# A nanobody against bacterial leucyl/phenylalanyl-tRNA--protein transferase

A histidine on a surface loop is the landmark of this site on bacterial leucyl/phenylalanyl-tRNA--protein transferase. Nearby lie a leucine-rich helix from the N-terminal region and, from the other end of the chain, a second helix that runs into the tail. The binder is a 115-residue nanobody. Every structure and binding effect described here comes from a computer model, and none is measured.

Target sequence: MARKRSETLDPLLVLNAYAQGIFPMADEDGQIRWYAPDPRAILEHANLRVSRSLRSTIRKRRYEIRMDTSFEQVMRACGARSETWINEEFIQTYTLLHQSGHAHSVEAWQGKHMVGGLYGVTIGGAFMGESMFSTASDASKVCLVALVEHLQARGYTLHDTQFTTPHLLTLGVSEIPRSLYEQRLRHAIMLPCQWSD

Starting nanobody: QVQLQESGGGLVQAGGSLRLSCAASGSISGLIIMTWYRQAPGKQREWVATMLFLDLTYYASSVEGRFTLSRDNAKNTVYLQMNSLKPEDTAVYYCNLKVYGKNYWGQGTQVTVSS

Here is the predicted structure of the unmutated complex.
């Protein structure tokens, strides 16, 4: 008897889901589940909180910020935690999204070492932040500040974070009703935003 | 490099129909976003309709129910079928295609709807 394989996470299916306010995660048993939380977490860029210490780190240029130079490595670093939803199937699918221009990474470097990063999916003027990691003080937060500046400069109008966490709340993330999220998403996805020239 | 060619514009009486075409050099199947915009004289460019990933379609409220997006992958072409045209639909219509993270624009095609 041939063993049934889990359904491959199709890039087109994933993008269609994001466009409708739905996103995938693997649960503890490795099954893909699709979520549309109510309320939905977002970052209003005017509400981004930058602590005094974070501002000092940025001013000192402790980290070199790069975008899109190591997308797969960012995902692997985010997934290095045990029992994480970021498995090999997710990494392969989201790398294809990245290669097609629908997913991006922001990376913090010290010399040859990537010490922090984040990645997310883009459709039109929407950025769906997926995960971030840090191995040096404030490295992921420096990436987030750089991301916000980039999204603002490029005319993005919606910054999705799916769920809140205590960490995200300290950065200014808030929740909105799902119906309002969906309304804002429809407006954002029609915009011709472009991540880079 | 992608190049876009719009066609199908012209002069039509109110209540009539036109079908606009946006033909792309190269493949347009897969992970792409195609959008029609229009711009009337003296007005800002406005969004008309978007086809996401060749599956999902969205329309501005002013055209919903009258305009329909469709595609022909064999011809690398996306169509905007415009029915029940009104003088308010008079504009230059622009095709935008986003592929591999880049936006490509056509030069536009004129649609004129006479009363």
């Amino acid at each position: 008897m041939a063993r049934k394989r889990s359904e491959t996470l199709d890039p087109l299916l994933v993008l269609n889901a994001y466009a409708q306010g739905i996103f995938p995660m693997a649960d503890e048993d490795g099954q893909i589940r699709w979520y549309a939380p109510d309320p939905r977490a977002i970052l209003e860029h005017a509400n981004l909180r930058v602590s005094r210490s974070l501002r000092s780190t940025i001013r000192k240029r402790r980290y070199e910020i790069r975008m899109d130079t190591s997308f797969e490595q960012v995902m692997r670093a985010c997934g290095a935690r045990s029992e994480t939803w970021i498995n090999e199937e997710f990494i392969q699918t989201y790398t294809l999204l990245h290669q097609s221009g629908h997913a991006h990474s922001v990376e913090a470097w010290q010399g040859k070492h990537m010490v922090g990063g984040l990645y997310g999916v883009t459709i039109g003027g929407a950025f769906m932040g997926e995960s971030m990691f840090s191995t040096a003080s404030d490295a992921s937060k420096v990436c987030l500040v750089a991301l916000v500046e980039h999204l603002q400069a490029r005319g993005y109008t919606l910054h999705d974070t799916q769920f809140t966490t205590p960490h995200l709340l300290t950065l200014g993330v808030s929740e909105i009703p799902r119906s309002l999220y969906e309304q804002r998403l429809r407006h954002a996805i029609m915009l011709p935003c472009q991540w880079s020239d | 490099q992608v190049q876009l060619q719009e066609s199908g514009g012209g002069l039509v009486q109110a209540g009539g129909s036109l079908r606009l075409s946006c033909a792309a050099s190269g493949s347009i199947s897969g992970l792409i976003i195609m959008t029609w915009y229009r711009q009337a004289p003296g007005k800002q460019r406005e969004w008309v309709a978007t086809m996401l990933f060749l599956d999902l379609t969205y329309y501005a409220s002013s055209v919903e129910g009258r305009f329909t997006l469709s595609r022909d992958n064999a011809k690398n072409t996306v169509y905007l079928q415009m029915n029940s045209l009104k003088p308010e639909d008079t504009a230059v219509y622009y095709c935008n295609l986003k592929v591999y993270g880049k936006n490509y624009w056509g030069q536009g095609t004129q649609v004129t709807v006479s009363s």

Numbering is sequential along each chain and follows no antibody scheme. The landmark histidine is target H102. At the start, the binder's CDR1 and CDR2 cover it along with target L12, L15 and N16, and CDR2 also reaches target R186 and I189. The framework meets target M190 and P192, while CDR3 touches target S100 and the tail. All mutations are in the binder, and each mutant is built on the running best and compared with it.

## CDR1 and the N-terminal helix

The first mutant, L31→M in CDR1, brings a large predicted gain. The leucine lies against target L12, L15 and S100, with a backbone hydrogen bond to target H102. Methionine keeps all of this and also reaches target P11, while binder L54 picks up target L13. The longer, flexible side chain probably fills this hydrophobic patch more completely. The mutant becomes the running best.

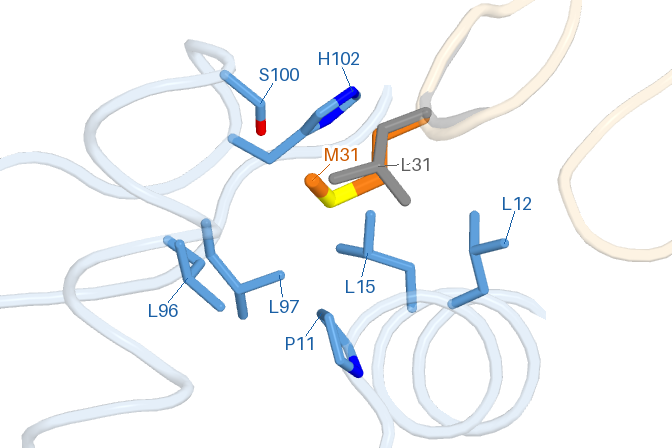
L31→M near target P11, L12, L15 and H102, with the old side chain in gray, the new one in orange and target residues in blue. These views use one predicted model apiece and draw its polar contacts as dashes; some don't hold up in repeat predictions, and the text doesn't count them.

## CDR2, CDR3 and the edges of the site

For Y58→R in CDR2, the predicted effect is strongly negative. The tyrosine rests on target R186 and I189, and with arginine the model cannot place the binder reliably. Losing a flat ring that covers both side chains is a likely cause, perhaps compounded by a positive charge next to R186.

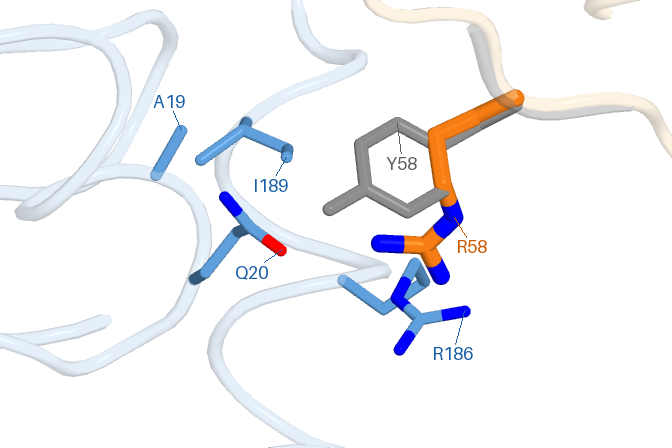
Y58→R laid onto the earlier design's pose, near target R186 and I189.

Y58→H/K98→R/Y100→V/N103→H, spanning CDR2 and CDR3, is much less likely to bind, by the model. Besides the tyrosines that touch target R186, I189 and S100, it replaces binder K98 and N103, which hydrogen-bond to the tail between target P192 and Q194. No dependable binding mode emerges, and the loss cannot be pinned on any one mutation.

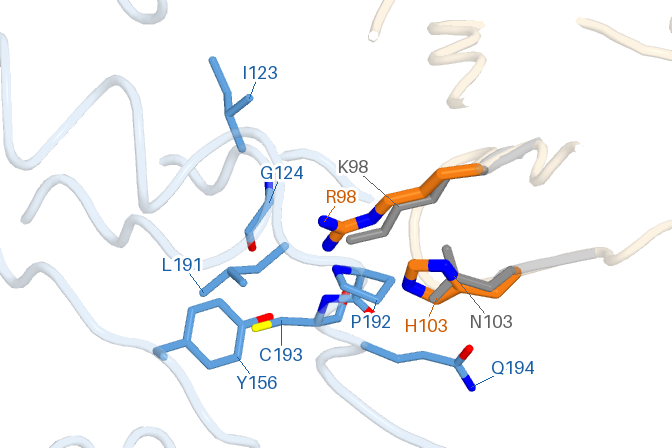
K98→R and N103→H laid onto the earlier design's pose, near target P192, C193 and Q194.

L56→N in CDR2 gives a predicted loss. The leucine leans on target Q20, whereas the asparagine hydrogen-bonds to target N16 instead. A bond at the rim must compete with water, and this one apparently does not repay the lost nonpolar contact.

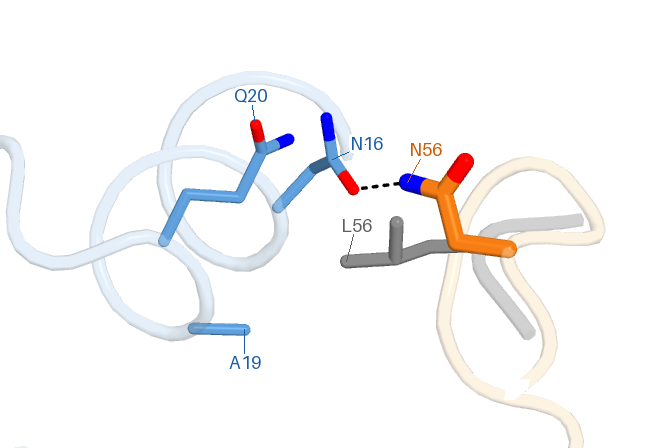
L56→N beside target N16, A19 and Q20.

With K98→S in CDR3, the predicted effect is positive. The lysine's hydrogen bond to the backbone of target C193 disappears, and serine makes no lasting contact of its own. However, binder N103 now bonds to that backbone and settles against target Q194. The lysine may have been a costly way to make a bond that a neighbor can supply. S98 is carried forward.

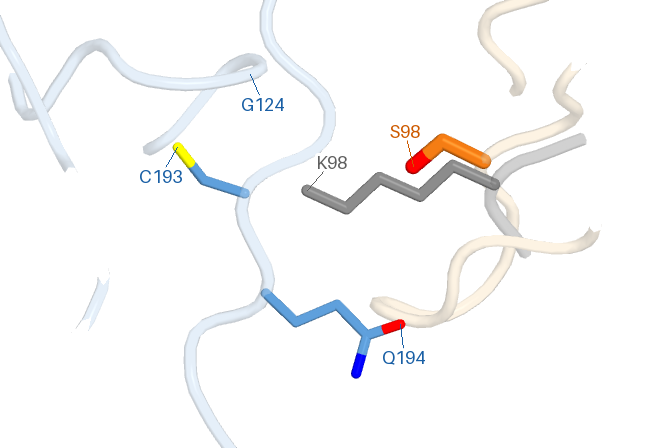
K98→S near target G124, C193 and Q194.

## The CDRs around the histidine

G30→A/L52→K/L54→V/Y100→W touches all three CDRs and produces a large predicted loss. In the running best, binder G30 grazes target L12, binder L52 covers target I189, binder L54 lies along target L12, L13 and N16, and binder Y100 meets target S100. The mutant's placement is too uncertain to read contacts from. A charge against I189 is a plausible problem, though it is not tested alone.

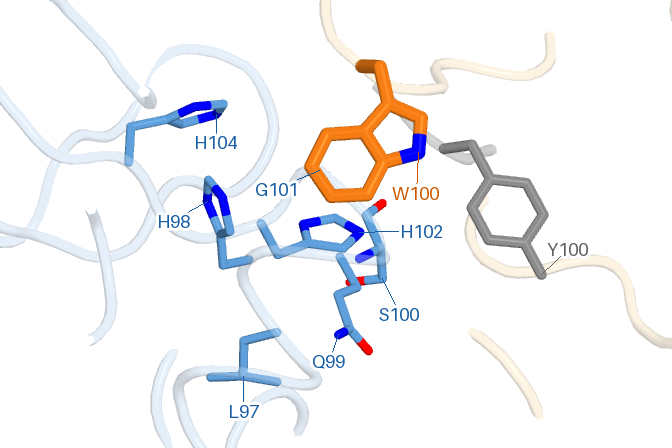
Y100→W laid onto the earlier design's pose, beside the target loop from Q99 to H102.

M31→F in CDR1 leaves predicted binding essentially unchanged. The ring covers target P11, L12, L15 and S100 just as methionine does, although the backbone hydrogen bond to target H102 drops out. The patch seems to accept either large hydrophobic residue. M31 stays for now.

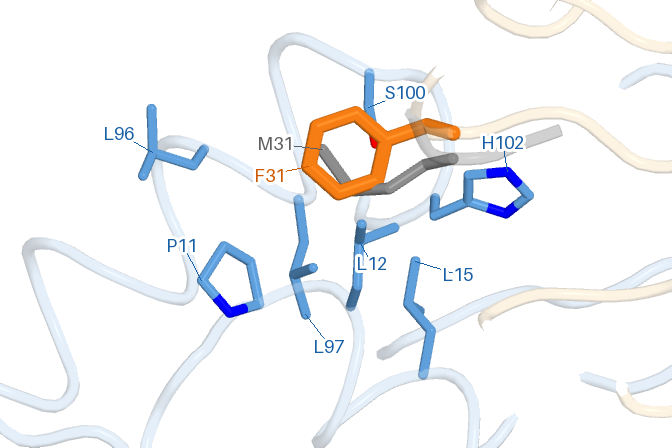
M31→F among target P11, L12, L15 and H102.

The model rates L54→I/Y58→K/Y59→L/Y100→F, in CDR2 and CDR3, far less likely to bind. Binder Y59 has no consistent contact to lose, but the other mutations alter residues facing the N-terminal helix, target R186 and I189, and target S100. The binder finds no convincing position. Lysine at 58 recalls the arginine tried there, making it a suspect without ruling out the rest.

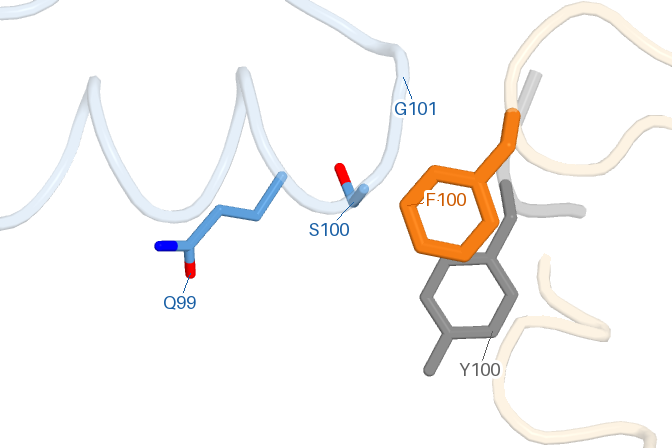
Y100→F laid onto the earlier design's pose, near target Q99, S100 and G101.

The predicted effect of L52→F in CDR2 is negative. Phenylalanine keeps the leucine's contact with target I189 and adds target I123. Elsewhere, though, binder Y58 comes off I189 and binder M31 loses its backbone bond to target H102. The rigid ring may win its extra contact by displacing other parts of the interface.

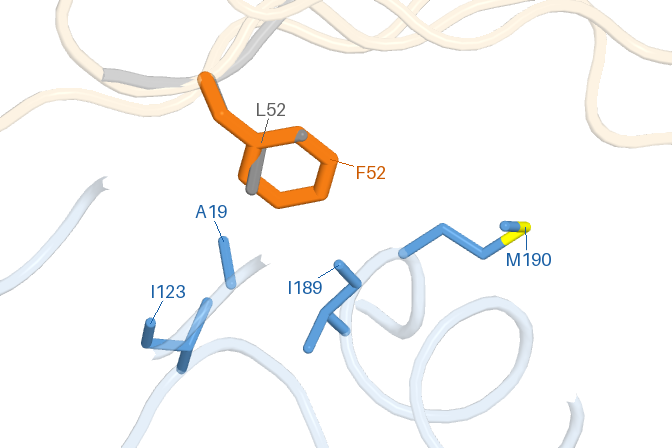
L52→F near target I123, I189 and M190.

A large predicted loss follows from L56→F/Y58→N/Y100→K/N103→D in CDR2 and CDR3. The original residues touch target Q20, R186, I189 and S100, and binder N103 bonds to the backbone of target P192 and C193. Aspartate lacks the amide that lets asparagine donate such bonds. That could contribute, but the modelled complex is too uncertain to separate the causes.

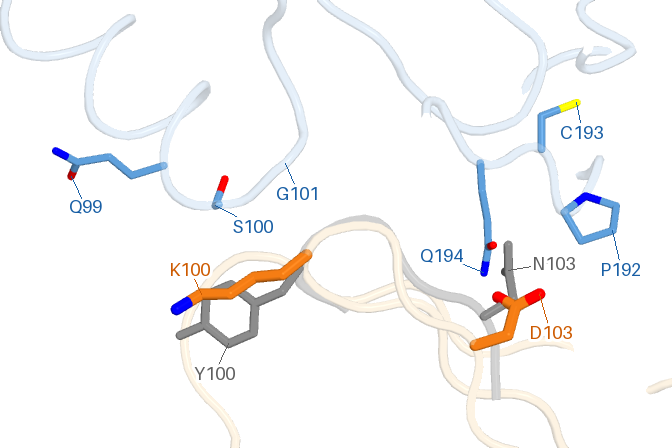
N103→D and Y100→K, with target Q99 to G101 and P192 to Q194.

G30→S/M31→F/S98→F/Y100→F, in CDR1 and CDR3, is more likely to bind, by the model. Binder S30 rests on target L12, which glycine only brushed, and binder F31 keeps methionine's contacts, this time including the bond to target H102. Binder F98 lies against that histidine, where serine offered nothing, and binder F100 trades tyrosine's contact with target S100 for a backbone-to-backbone hydrogen bond.

Along the tail, binder K102 gives up a bond to the backbone of target S196 and leans on target Q194 in place of binder N103. An aromatic ring against the histidine is an appealing explanation for the gain, but F98 is never isolated, and M31→F alone was neutral. All four mutations pass into the running best.

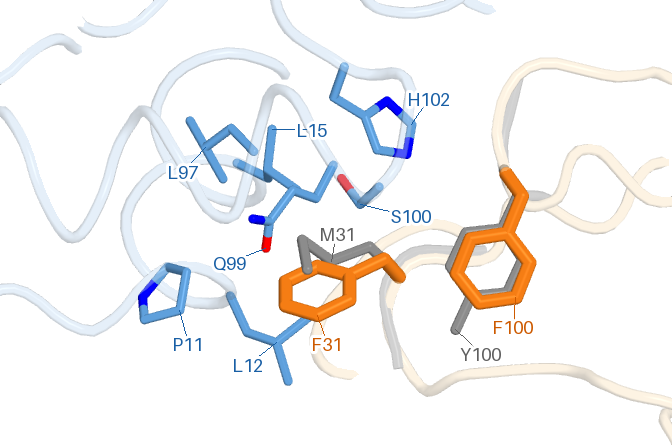
M31→F and Y100→F around target P11, L12, L15, S100 and H102.

## CDR3 and the C-terminal tail

For K102→L in CDR3, the predicted effect is sharply negative. The lysine lies against target Q194, while leucine has no persistent contact with the target. The polar tail, which ends in an aspartate, may prefer a long, positively charged neighbor. Still, the lost contact alone hardly explains so large a drop.

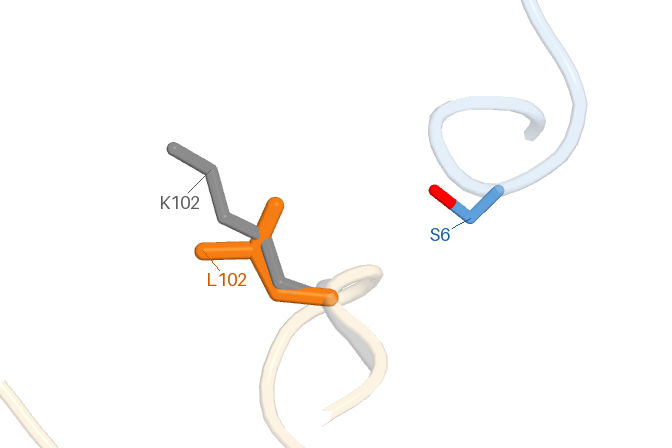
K102→L, with the old binder laid onto the new pose and target S6 drawn.

## The hydrophobic center and its rim

L52→M in CDR2 brings neither a predicted gain nor a loss. Like phenylalanine, methionine adds target I123 to the contact with target I189, but without the losses elsewhere. Flexibility probably lets it fit where the ring was awkward, and reaching I123 seems to earn little in itself. L52 is kept.

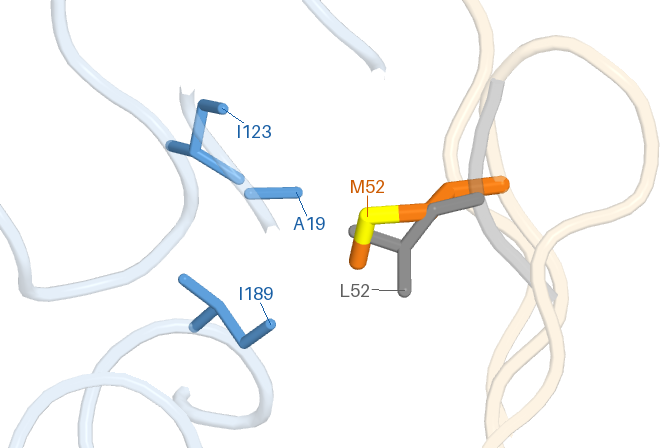
L52→M near target A19, I123 and I189.

The predicted effect of F53→Y in CDR2 is neutral. Both rings nestle among target L12, L15, N16, H102 and I123, and the backbone bond to N16 persists. The new hydroxyl hydrogen-bonds to target H102, but binder F31 loses its bond to that histidine and binder I33 its contact. These changes appear to cancel, so F53 remains.

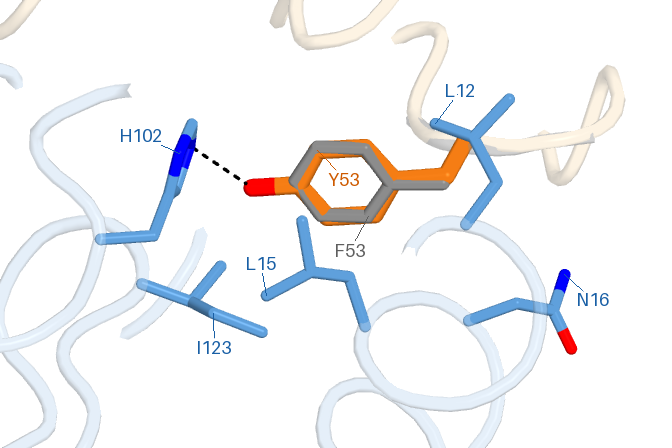
F53→Y among target L12, L15, N16, H102 and I123.

S30→K in CDR1 is about as likely to bind as the running best, by the model. Serine and lysine both touch target L12, which suggests a peripheral position that tolerates extra length and charge. The serine stays.

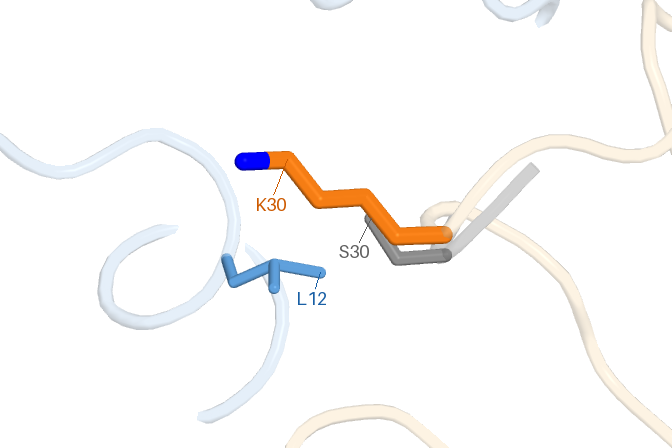
S30→K beside target L12.

With F100→T in CDR3, the prediction is again level. The backbone hydrogen bond to target S100 gives way to glancing contact with target Q99, S100 and G101. Neither that bond nor a ring seems essential here, and the mutation is not taken up.

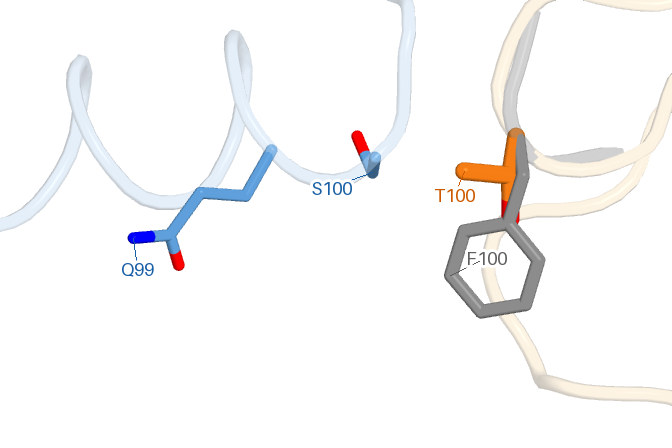
F100→T beside target Q99 and S100.

F31→L/L56→T/F98→H/F100→G, across all three CDRs, comes out as a large predicted loss. Binder L31 keeps the bond to target H102 but no longer reaches target P11 or L15. Binder T56 swaps target Q20 for a hydrogen bond to target N16, as asparagine did, and binder F53 loses its backbone bond to N16. Binder H98 only skims target H102 and C193, while binder G100 preserves the backbone bond to target S100. Thinner hydrophobic coverage at several places probably adds up, though no single mutation can be blamed.

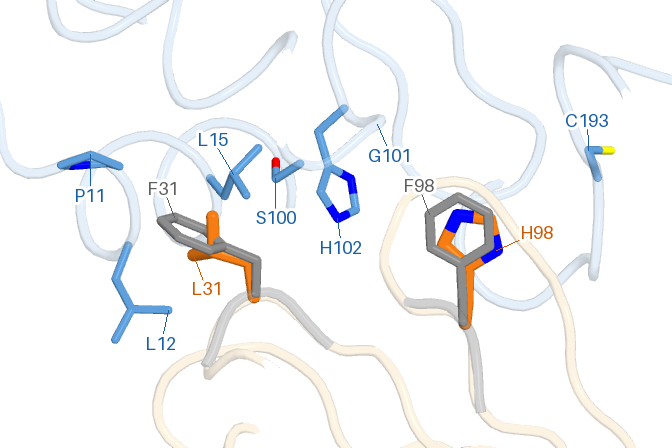
F31→L and F98→H near target P11, L12, L15, H102 and C193.

## The whole interface

The best design overall is the one made by G30→S/M31→F/S98→F/Y100→F. Relative to the starting nanobody it carries G30→S/L31→F/K98→F/Y100→F. It is far more likely to bind, by the model, and its interface is predicted with confidence.

Final nanobody: QVQLQESGGGLVQAGGSLRLSCAASGSISSFIIMTWYRQAPGKQREWVATMLFLDLTYYASSVEGRFTLSRDNAKNTVYLQMNSLKPEDTAVYYCNLFVFGKNYWGQGTQVTVSS

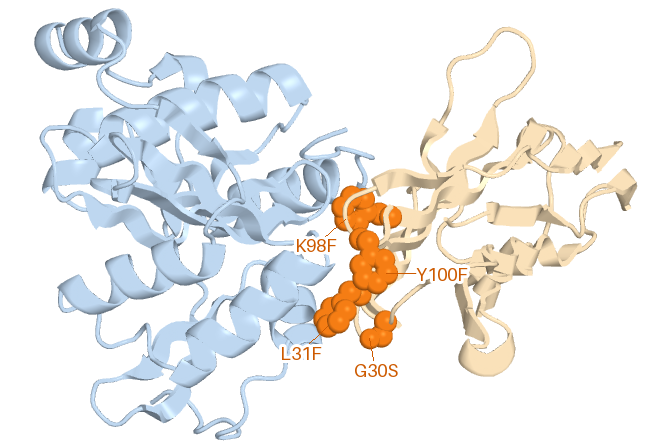
The final complex, with the target in pale blue, the binder in pale orange and side chains that differ from the start as orange spheres.

## What this target wants from a binder

The predictions favor broad hydrophobic coverage of the N-terminal helix and target H102. Binder position 31 does best with methionine or phenylalanine, which reach target P11. Position 53 accepts either aromatic residue tried, and L54 extends the cover along the helix. Position 98 fares better with serine than with lysine, and phenylalanine against the histidine belongs to the best combination.

The predictions also favor tyrosine at binder position 58 against target R186 and I189, leucine or methionine at 52, leucine at 56, and lysine at 102 beside the tail. Binder N103 bonds to the tail's backbone, and framework Y37, W47 and W105 meet target M190 and P192, although none of these is tested alone. Positions 30 and 100 appear to allow some freedom.

The changes to avoid, by the model, are arginine at 58, a bulky ring at 52, leucine at 102, and trading the nonpolar contact at 56 for a hydrogen bond. Every mutant lacking Y58 is a large predicted loss, so that tyrosine is best left in place.